Designing an antibody Fv against ribosomal protein eL38B

The target is large ribosomal subunit protein eL38B from Schizosaccharomyces pombe: MPRQVTDIKLFLQLAHRGDATSARVKKNQNKAVKFKLRCSRYLYTLVVADAKKAEKLRQSLPPALTVTEVGKKA

The starting antibody Fv is: VH: QVQLVQSGAEVKKPGASVKVSCKAFGYTFTDSDIHWVRQAPGQGLEWVGWIYPGNGKTRYAQKFQGRVTMTRDTSISTAYMELSRLRSDDTAVYYCARQDVRRDTFAFDYWGQGTMVTVSS VL: DIQMTQSPSSVSASVGDRVTIACQASQSTLFYLNWYQQRPGKAPQLLIYKDSILYSGVPSRFSGSGSGTDFTLTINSLQPEDFATYYCQQLVFYPYTFGGGTKLEIK

Predicted starting complex, target first:
Amino acid sequence: MPRQVTDIKLFLQLAHRGDATSARVKKNQNKAVKFKLRCSRYLYTLVVADAKKAEKLRQSLPPALTVTEVGKKA
Amino acid sequence: QVQLVQSGAEVKKPGASVKVSCKAFGYTFTDSDIHWVRQAPGQGLEWVGWIYPGNGKTRYAQKFQGRVTMTRDTSISTAYMELSRLRSDDTAVYYCARQDVRRDTFAFDYWGQGTMVTVSS
Amino acid sequence: DIQMTQSPSSVSASVGDRVTIACQASQSTLFYLNWYQQRPGKAPQLLIYKDSILYSGVPSRFSGSGSGTDFTLTINSLQPEDFATYYCQQLVFYPYTFGGGTKLEIK
Repeated sequence: MPRQVTDIKLFLQLAHRGDATSARVKKNQNKAVKFKLRCSRYLYTLVVADAKKAEKLRQSLPPALTVTEVGKKA
Repeated sequence: QVQLVQSGAEVKKPGASVKVSCKAFGYTFTDSDIHWVRQAPGQGLEWVGWIYPGNGKTRYAQKFQGRVTMTRDTSISTAYMELSRLRSDDTAVYYCARQDVRRDTFAFDYWGQGTMVTVSS
Repeated sequence: DIQMTQSPSSVSASVGDRVTIACQASQSTLFYLNWYQQRPGKAPQLLIYKDSILYSGVPSRFSGSGSGTDFTLTINSLQPEDFATYYCQQLVFYPYTFGGGTKLEIK
């Protein structure tokens, strides 16, 4: 079930919940970065327009969360 | 109604291990994280770690890493915390508490009654 | 680690009084703050989550406020059942941490 989140604070709280299993990070051509977080019930999405804020968020994700960069080399 | 029921008090010697159980009632066990929190006599609350019963994934506070193991048995809706190489400063009441993963509460809404673990020589 | 410093560590008050309890985080970070009540000999109970939202069944005399590093729990018109220890909590940054507690005593 897709669900859009606009608040970084809420997204971080969801990422630390135990049912969060994975995240996908995709950098768009316009420098916006899309984060997708898989939880037991929903797929949460967050779009971060500022590349520097997006990198800080990526570094704040919990270490136990599997993070995949979409569209990057294997 | 939602209820967490814990196993009874334990008295242990230094160097031993203890395993505390937490049985969940009144909700689907895989719809929450189970956190473990301890409270030494006269002291505040200290987070030990969590387990997600849906897949068994765990996270422990660094000070307990290597000494704590959290497990669950979904067939009986029960979470366990095992703490090894006990020492006297592990004497505390150990609580289990749930965090609902279906709601964006981000808090421990139900707690077990607590299990006193006493470590003495 | 995020330290959660509560003040005062204890307070004496009378039934009907208004009491405020402070909680200060060591860093201004992106987390929600929770408040718990612990009566003597009992497990903690959730009072307030997401800084200011009352948990189901909690009387409206309880309120939470604050942002950044400074948060308060306010109890208007104290009742006999409110004499307990109160803890604040964050659960975003490992290890999850509670404040040291504020004991509210009847006088």

The site centres on a target helix carrying Lys9, Leu10, Leu12, Gln13, Leu14 and His16, and on the loop that follows, Arg17 to Ala20. The light chain lies along the helix, while the heavy chain covers the loop and reaches the helix with CDR-H3.

Binder residues are always marked heavy or light, and unmarked residues belong to the target. Numbering is sequential along each chain. All structures and outcomes come from a predictive model, with nothing measured in the laboratory. Each mutant is compared with its parent, the best design so far.

1. Heavy Tyr52 rests against Gly18 and Asp19, so what does heavy Y52A do? It is predicted to impair binding, and the parent stays. Alanine reaches only Gly18, and heavy Lys57 loses its hydrogen bond to the Ala20 backbone. The ring probably helps seat CDR-H2 on the target loop.

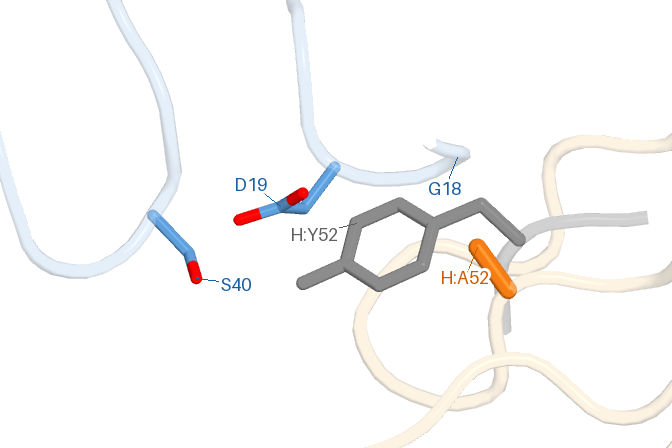
Heavy Y52A beside Gly18, Asp19 and Ser40, with the old side chain gray, the new one orange and target residues blue. In every panel, a dashed line is a polar contact in that particular model; the text goes by what most predictions agree on, which may be fewer bonds.

2. What about heavy D33N + heavy R102Y + light Y94T, whose old residues respectively hydrogen-bond to the Gly18 backbone, graze Arg41 and lean on His16? This mutant scores below the parent. The model cannot place it reliably, so no contact or single change can be blamed.

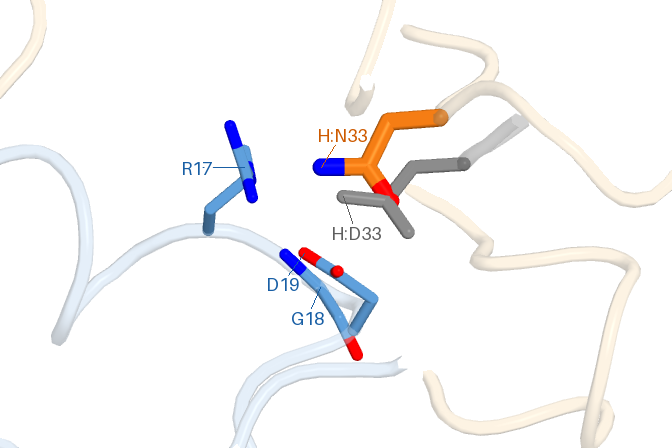
Heavy D33N beside Arg17, Gly18 and Asp19.

3. Light Tyr32 lies against Lys9 and Gln13. How does light Y32D fare? Predicted affinity decreases sharply, and no dependable pose emerges. One possible reason is that a negative charge sits poorly near Asp7.

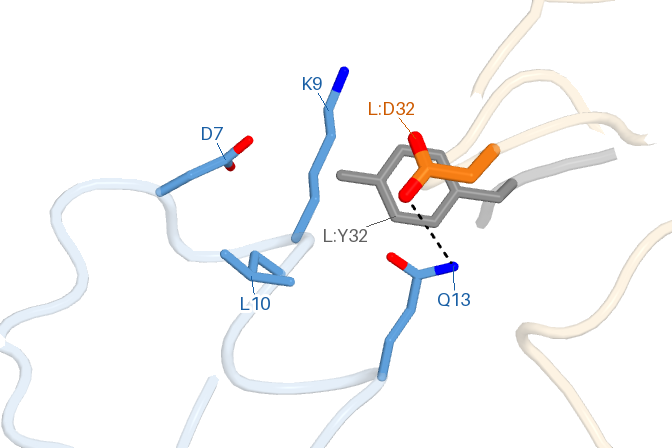
Light Y32D with Asp7, Lys9, Leu10 and Gln13.

4. Light Thr29 has no consistent contact with the target. What comes of light T29D? It scores slightly above the parent and is carried forward. The aspartate only brushes Lys9, so a loose attraction to nearby lysines may explain the small gain.

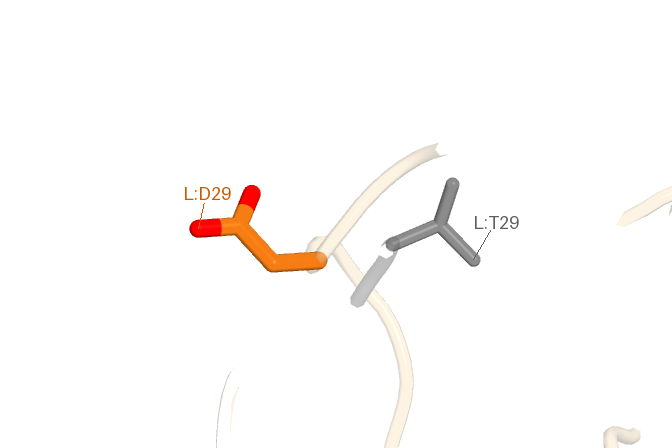
Light T29D, with no target residue close enough to draw.

5. Heavy Asp104, paired with Arg17 at the start, touches Leu10 in the current parent. What does heavy D104L bring? It is predicted to improve binding and is kept. Leucine contacts both Leu10 and Leu14, a hydrophobic patch that probably suits it better than a carboxylate, which is costly to remove from water.

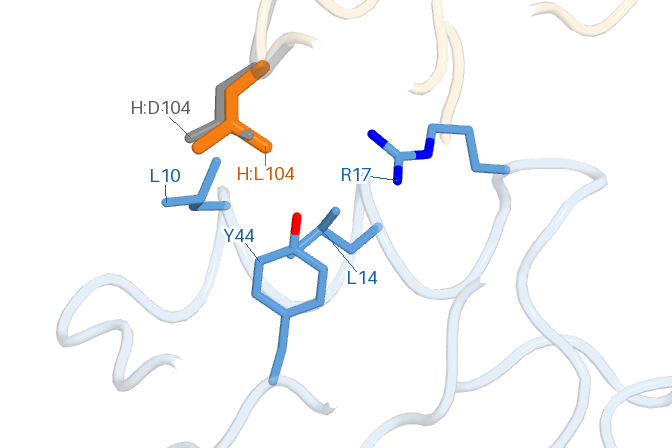
Heavy D104L among Leu10, Leu14, Arg17 and Tyr44.

6. Light Val92 sits against Leu12 and Gln13, and its backbone bonds to His16. How does light V92N compare? Predicted affinity is about the same, so valine stays. Asparagine adds hydrogen bonds to Gln13 and the Lys9 backbone, but packing lost elsewhere, including that of light Leu30 against Leu12, may offset them.

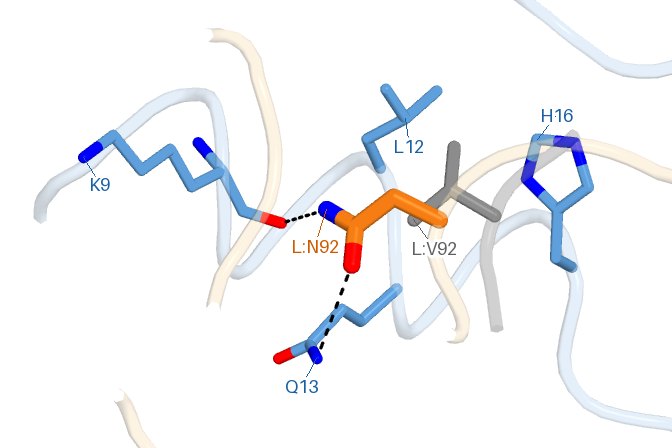
Light V92N with Lys9, Leu12, Gln13 and His16.

7. Heavy Asp31 forms a salt bridge with Arg41, heavy Val101 lies against Arg17 and Asp19, and light Asp29 now pairs with Lys56. What follows from heavy D31Q + heavy V101R + light D29Y? The mutant is far less likely to bind, by the model. The pose shifts and both salt bridges vanish, with heavy Arg101 bonding to the His16 and Arg17 backbones and light Tyr29 meeting Lys53. Removing two acids and adding a base may suit this basic surface poorly, though the effects cannot be separated.

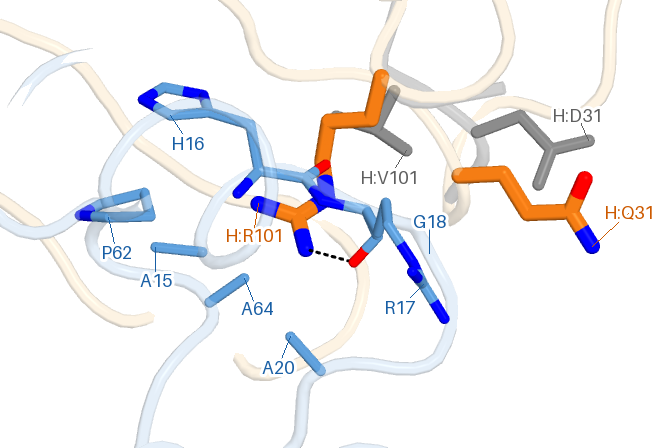
Heavy V101R + heavy D31Q with His16, Arg17 and Gly18, the old binder laid onto the new pose.

8. Heavy Phe106 spans Leu10, Gln13, Leu14 and Arg17. What happens with heavy F106P? The change is predicted to be harmless, with no gain to keep. Proline touches only Gln13, while heavy Leu104 and light Tyr32 pick up Arg3 and Asp7 respectively. The ring's broad contact appears dispensable.

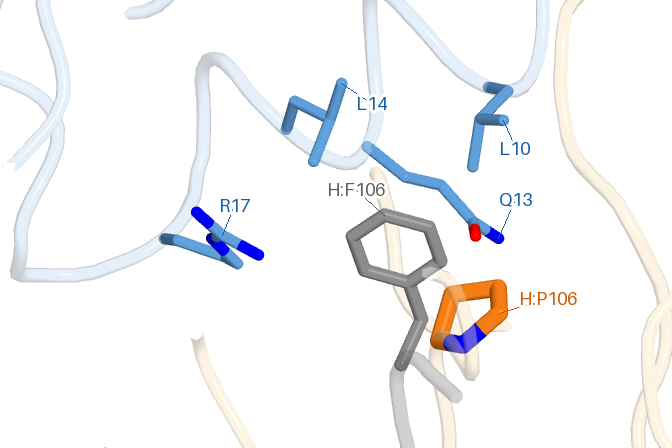
Heavy F106P facing Leu10, Gln13, Leu14 and Arg17.

9. Light Tyr96 hydrogen-bonds to the His16 backbone, so where does light Y96S land? It scores about level with the parent, which stays. Serine makes no lasting contact, but new ones elsewhere, such as heavy Asp33 bonding to the Asp19 backbone, may compensate.

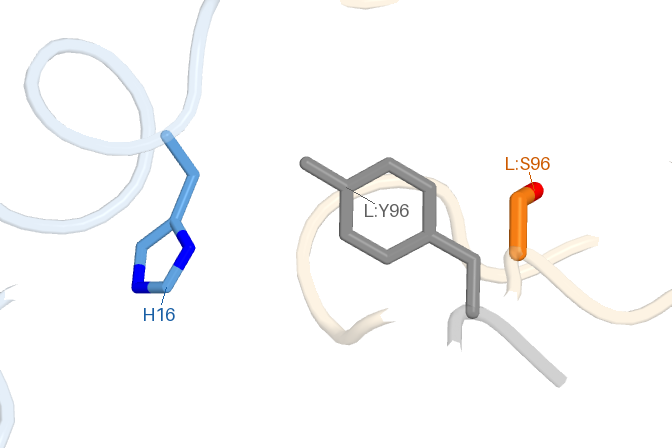
Light Y96S near His16.

10. Heavy Val101 contacts Arg17 and Asp19, heavy Phe106 stretches from Leu10 to Arg17, and light Phe31 grazes Lys9. How does heavy V101L + heavy F106T + light F31L do? Predicted affinity increases, and all three changes are carried forward. Heavy Leu101 keeps valine's contacts, heavy Thr106 hydrogen-bonds to Gln13, and the backbone of light Leu31 bonds to Lys9. The new polar contacts may help, but this mutant cannot show which change is responsible.

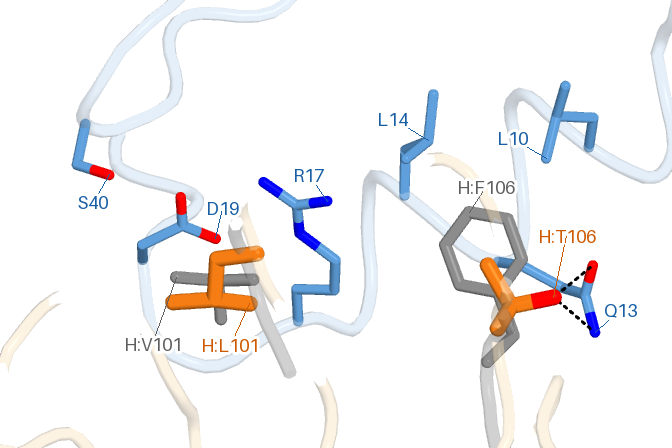
Heavy F106T + heavy V101L with Leu10, Gln13, Leu14, Arg17 and Asp19.

11. Light Tyr32 now bonds to Asp7 and covers Lys9, Leu10 and Gln13. What is the effect of light Y32N? Predicted affinity hardly moves, and tyrosine stays. Asparagine still touches Lys9 and hydrogen-bonds to Gln13. Since it is about the size of aspartate, charge looks the likelier problem in mutant 3, although the parents differ.

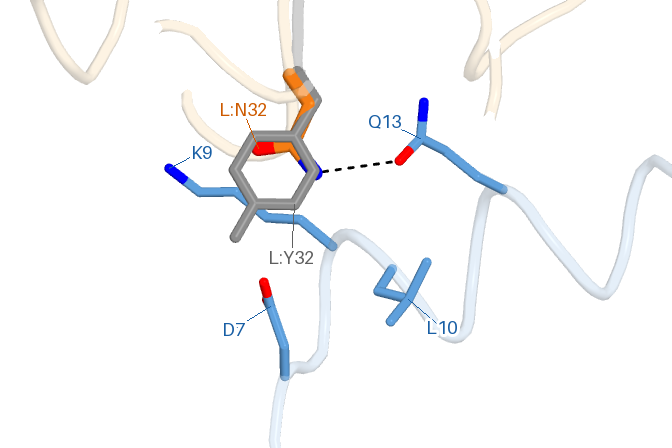
Light Y32N beside Asp7, Lys9, Leu10 and Gln13.

12. In this parent, light Val92 touches Gln13 and bonds through its backbone to His16. What does light V92N do here? It is predicted to be helpful, and the mutant becomes the parent. Asparagine again bonds to Gln13 and the Lys9 backbone, while light Phe93 gains Leu12. This time light Leu30 and light Tyr32 keep their packing, which may let the same hydrogen bonds pay off.

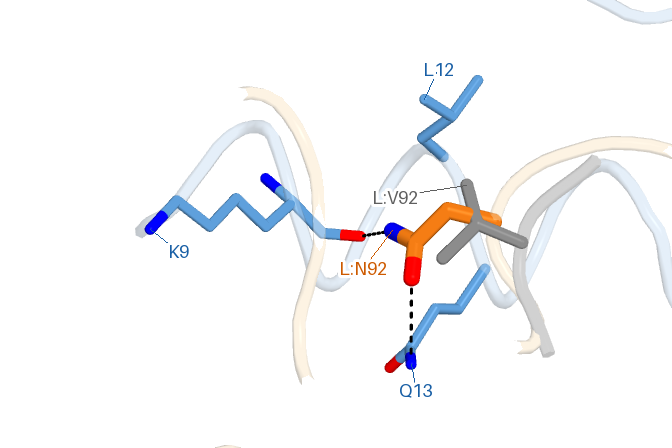
Light V92N with Lys9, Leu12 and Gln13.

13. Heavy Tyr52 covers Gly18 and Asp19, heavy Leu104 nestles against Leu10, Leu14 and Tyr44, and light Tyr96 holds His16. What of heavy Y52T + heavy L104Y + light Y96L? It scores far below the parent. Heavy Thr52 misses Asp19, heavy Tyr104 trades Leu14 for Arg3, and light Leu96 lets go of His16. Heavy Lys57 also loses Ala20, echoing mutant 1, but any of the three changes may contribute.

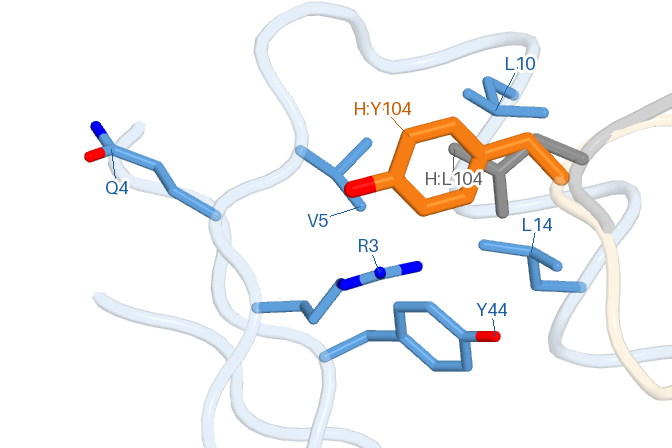
Heavy L104Y among Arg3, Leu10, Leu14 and Tyr44.

14. Heavy Trp50 presses against Gly18. How does heavy W50L turn out? The change is predicted to be harmful. Leucine only skims His16 and Gly18, and the bond from heavy Lys57 to Ala20 is lost. Glycine leaves its backbone exposed, and a broad, flat ring probably covers that surface better.

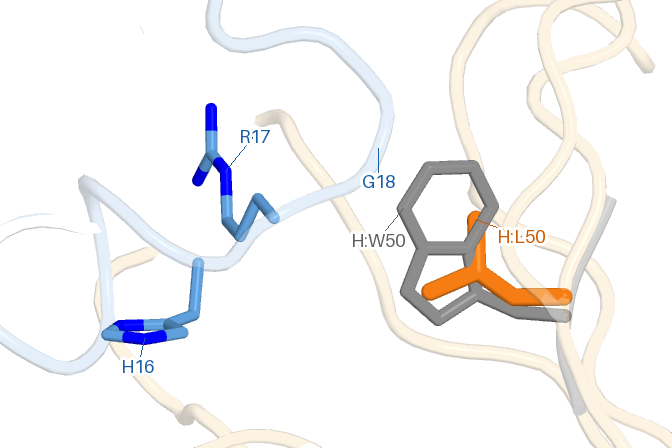
Heavy W50L next to His16, Arg17 and Gly18.

15. Light Leu31 now makes only glancing contact with Lys9. What does the reversal, light L31F, do? Predicted affinity decreases, suggesting that this leucine contributes to the gain in mutant 10. Phenylalanine touches Lys9 just as lightly, so direct contacts do not explain the result. The effect may be indirect, as light Leu30 loses Leu12.

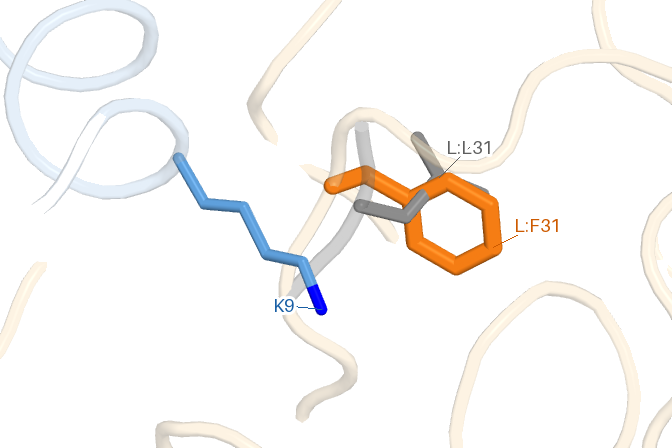
Light L31F near Lys9.

16. Heavy Leu101 lies against Arg17 and Asp19, with its backbone bonded to Arg17. What results from heavy L101R? It is predicted to impair binding severely. Arginine engages Arg17 and Gly18 in a different pose. A long, positive side chain near Arg17 plausibly disrupts the original fit, and may explain part of the outcome for mutant 7 too.

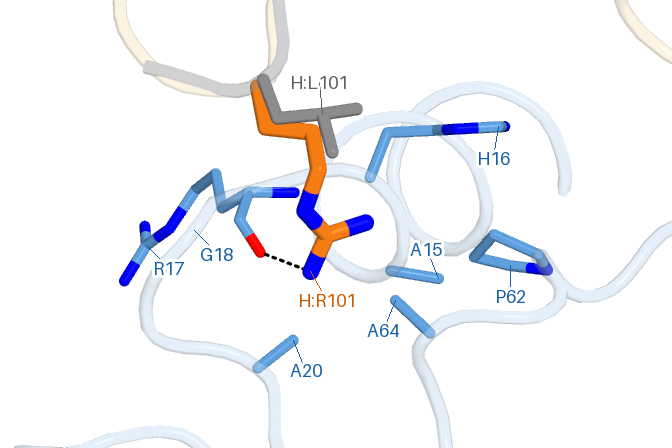
Heavy L101R with His16, Arg17 and Gly18, the old binder laid onto the new pose.

17. Light Leu30 touches Leu12 and Lys56. How does light L30F compare? The mutant is about as likely to bind, by the model, and leucine stays. The ring also reaches Ile8 and Leu57, so there seems to be room here but little reward for filling it.

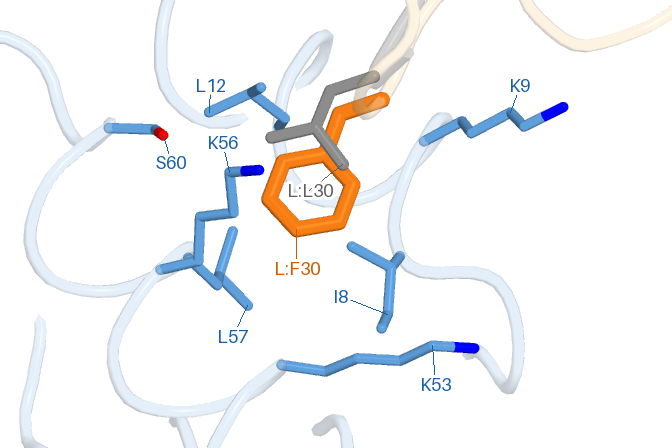
Light L30F among Ile8, Leu12, Lys56 and Leu57.

18. With light Tyr32 bonded to Asp7 and lying over Lys9, Leu10 and Gln13, what does light Y32W do? It is predicted to be harmless but no better, and is not kept. Tryptophan retains most of the packing and bonds to Gln13 through its backbone, while the Asp7 hydrogen bond disappears. This position seems to accept neutral side chains of quite different sizes.

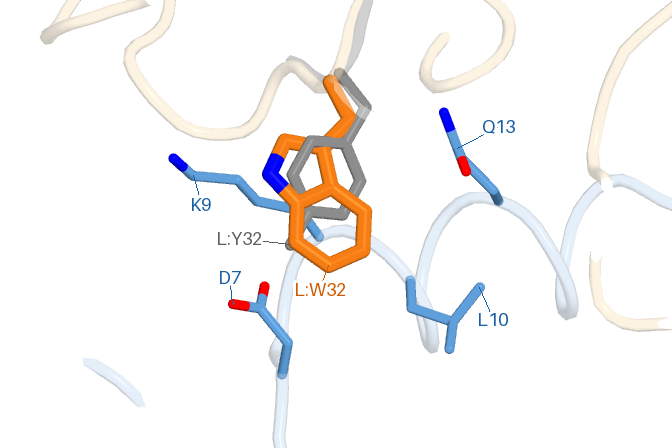
Light Y32W over Asp7, Lys9, Leu10 and Gln13.

19. Heavy Leu104 meets Leu10, Leu14 and Tyr44, light Asn92 bonds to Lys9, Gln13 and His16, and light Phe93 touches Leu12 and Ser60. What happens with heavy L104E + light N92V + light F93I? Predicted affinity decreases greatly. Heavy Glu104 gains a salt bridge with Arg3 but brings charge to the hydrophobic patch, light Val92 lacks the side-chain hydrogen bonds, and light Ile93 has no stable contact. Together these costs probably outweigh the new ion pair.

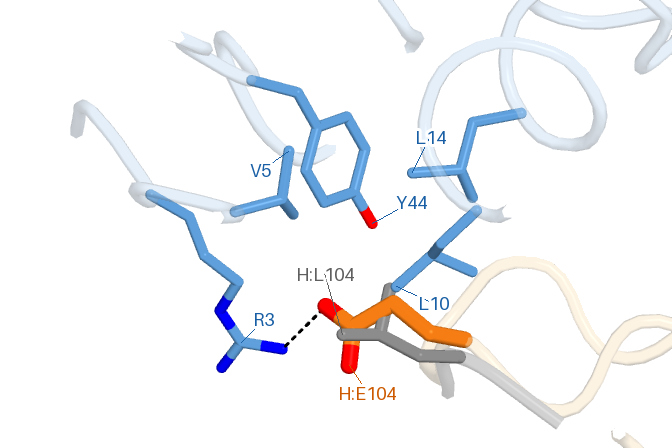
Heavy L104E with Arg3, Leu10, Leu14 and Tyr44.

The best design is mutant 12, which scores far above the start and has a confidently predicted interface. It carries heavy V101L + D104L + F106T and light T29D + F31L + V92N.

Its sequence is: VH: QVQLVQSGAEVKKPGASVKVSCKAFGYTFTDSDIHWVRQAPGQGLEWVGWIYPGNGKTRYAQKFQGRVTMTRDTSISTAYMELSRLRSDDTAVYYCARQDLRRLTTAFDYWGQGTMVTVSS VL: DIQMTQSPSSVSASVGDRVTIACQASQSDLLYLNWYQQRPGKAPQLLIYKDSILYSGVPSRFSGSGSGTDFTLTINSLQPEDFATYYCQQLNFYPYTFGGGTKLEIK

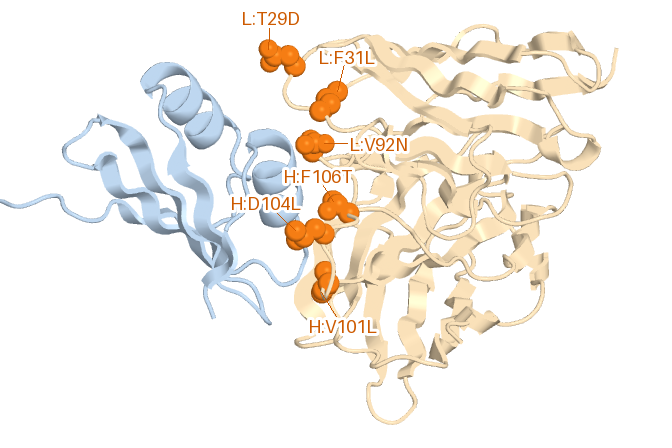
The whole final complex, with the target pale blue, the binder pale orange and side chains that differ from the start as orange spheres.

Over the target loop, the predictions favor large aromatic rings at heavy 50 and 52, covering Gly18 and Asp19, and an aliphatic residue at heavy 101 beside Arg17. The patch formed by Leu10, Leu14 and Tyr44 favors leucine at heavy 104. Along the helix, the model prefers leucine to phenylalanine at light 31 and, given suitable neighbors, asparagine at light 92 to bond with Lys9 and Gln13. Aspartate at light 29, near the target's lysines, adds a little.

Heavy 106 and light 30 and 96 tolerate the single changes tried, and light 32 accepts tyrosine, asparagine or tryptophan. The clearest things to avoid are arginine at heavy 101, aspartate at light 32 and small replacements for the CDR-H2 rings. Extra contacts alone are no guarantee of higher predicted affinity.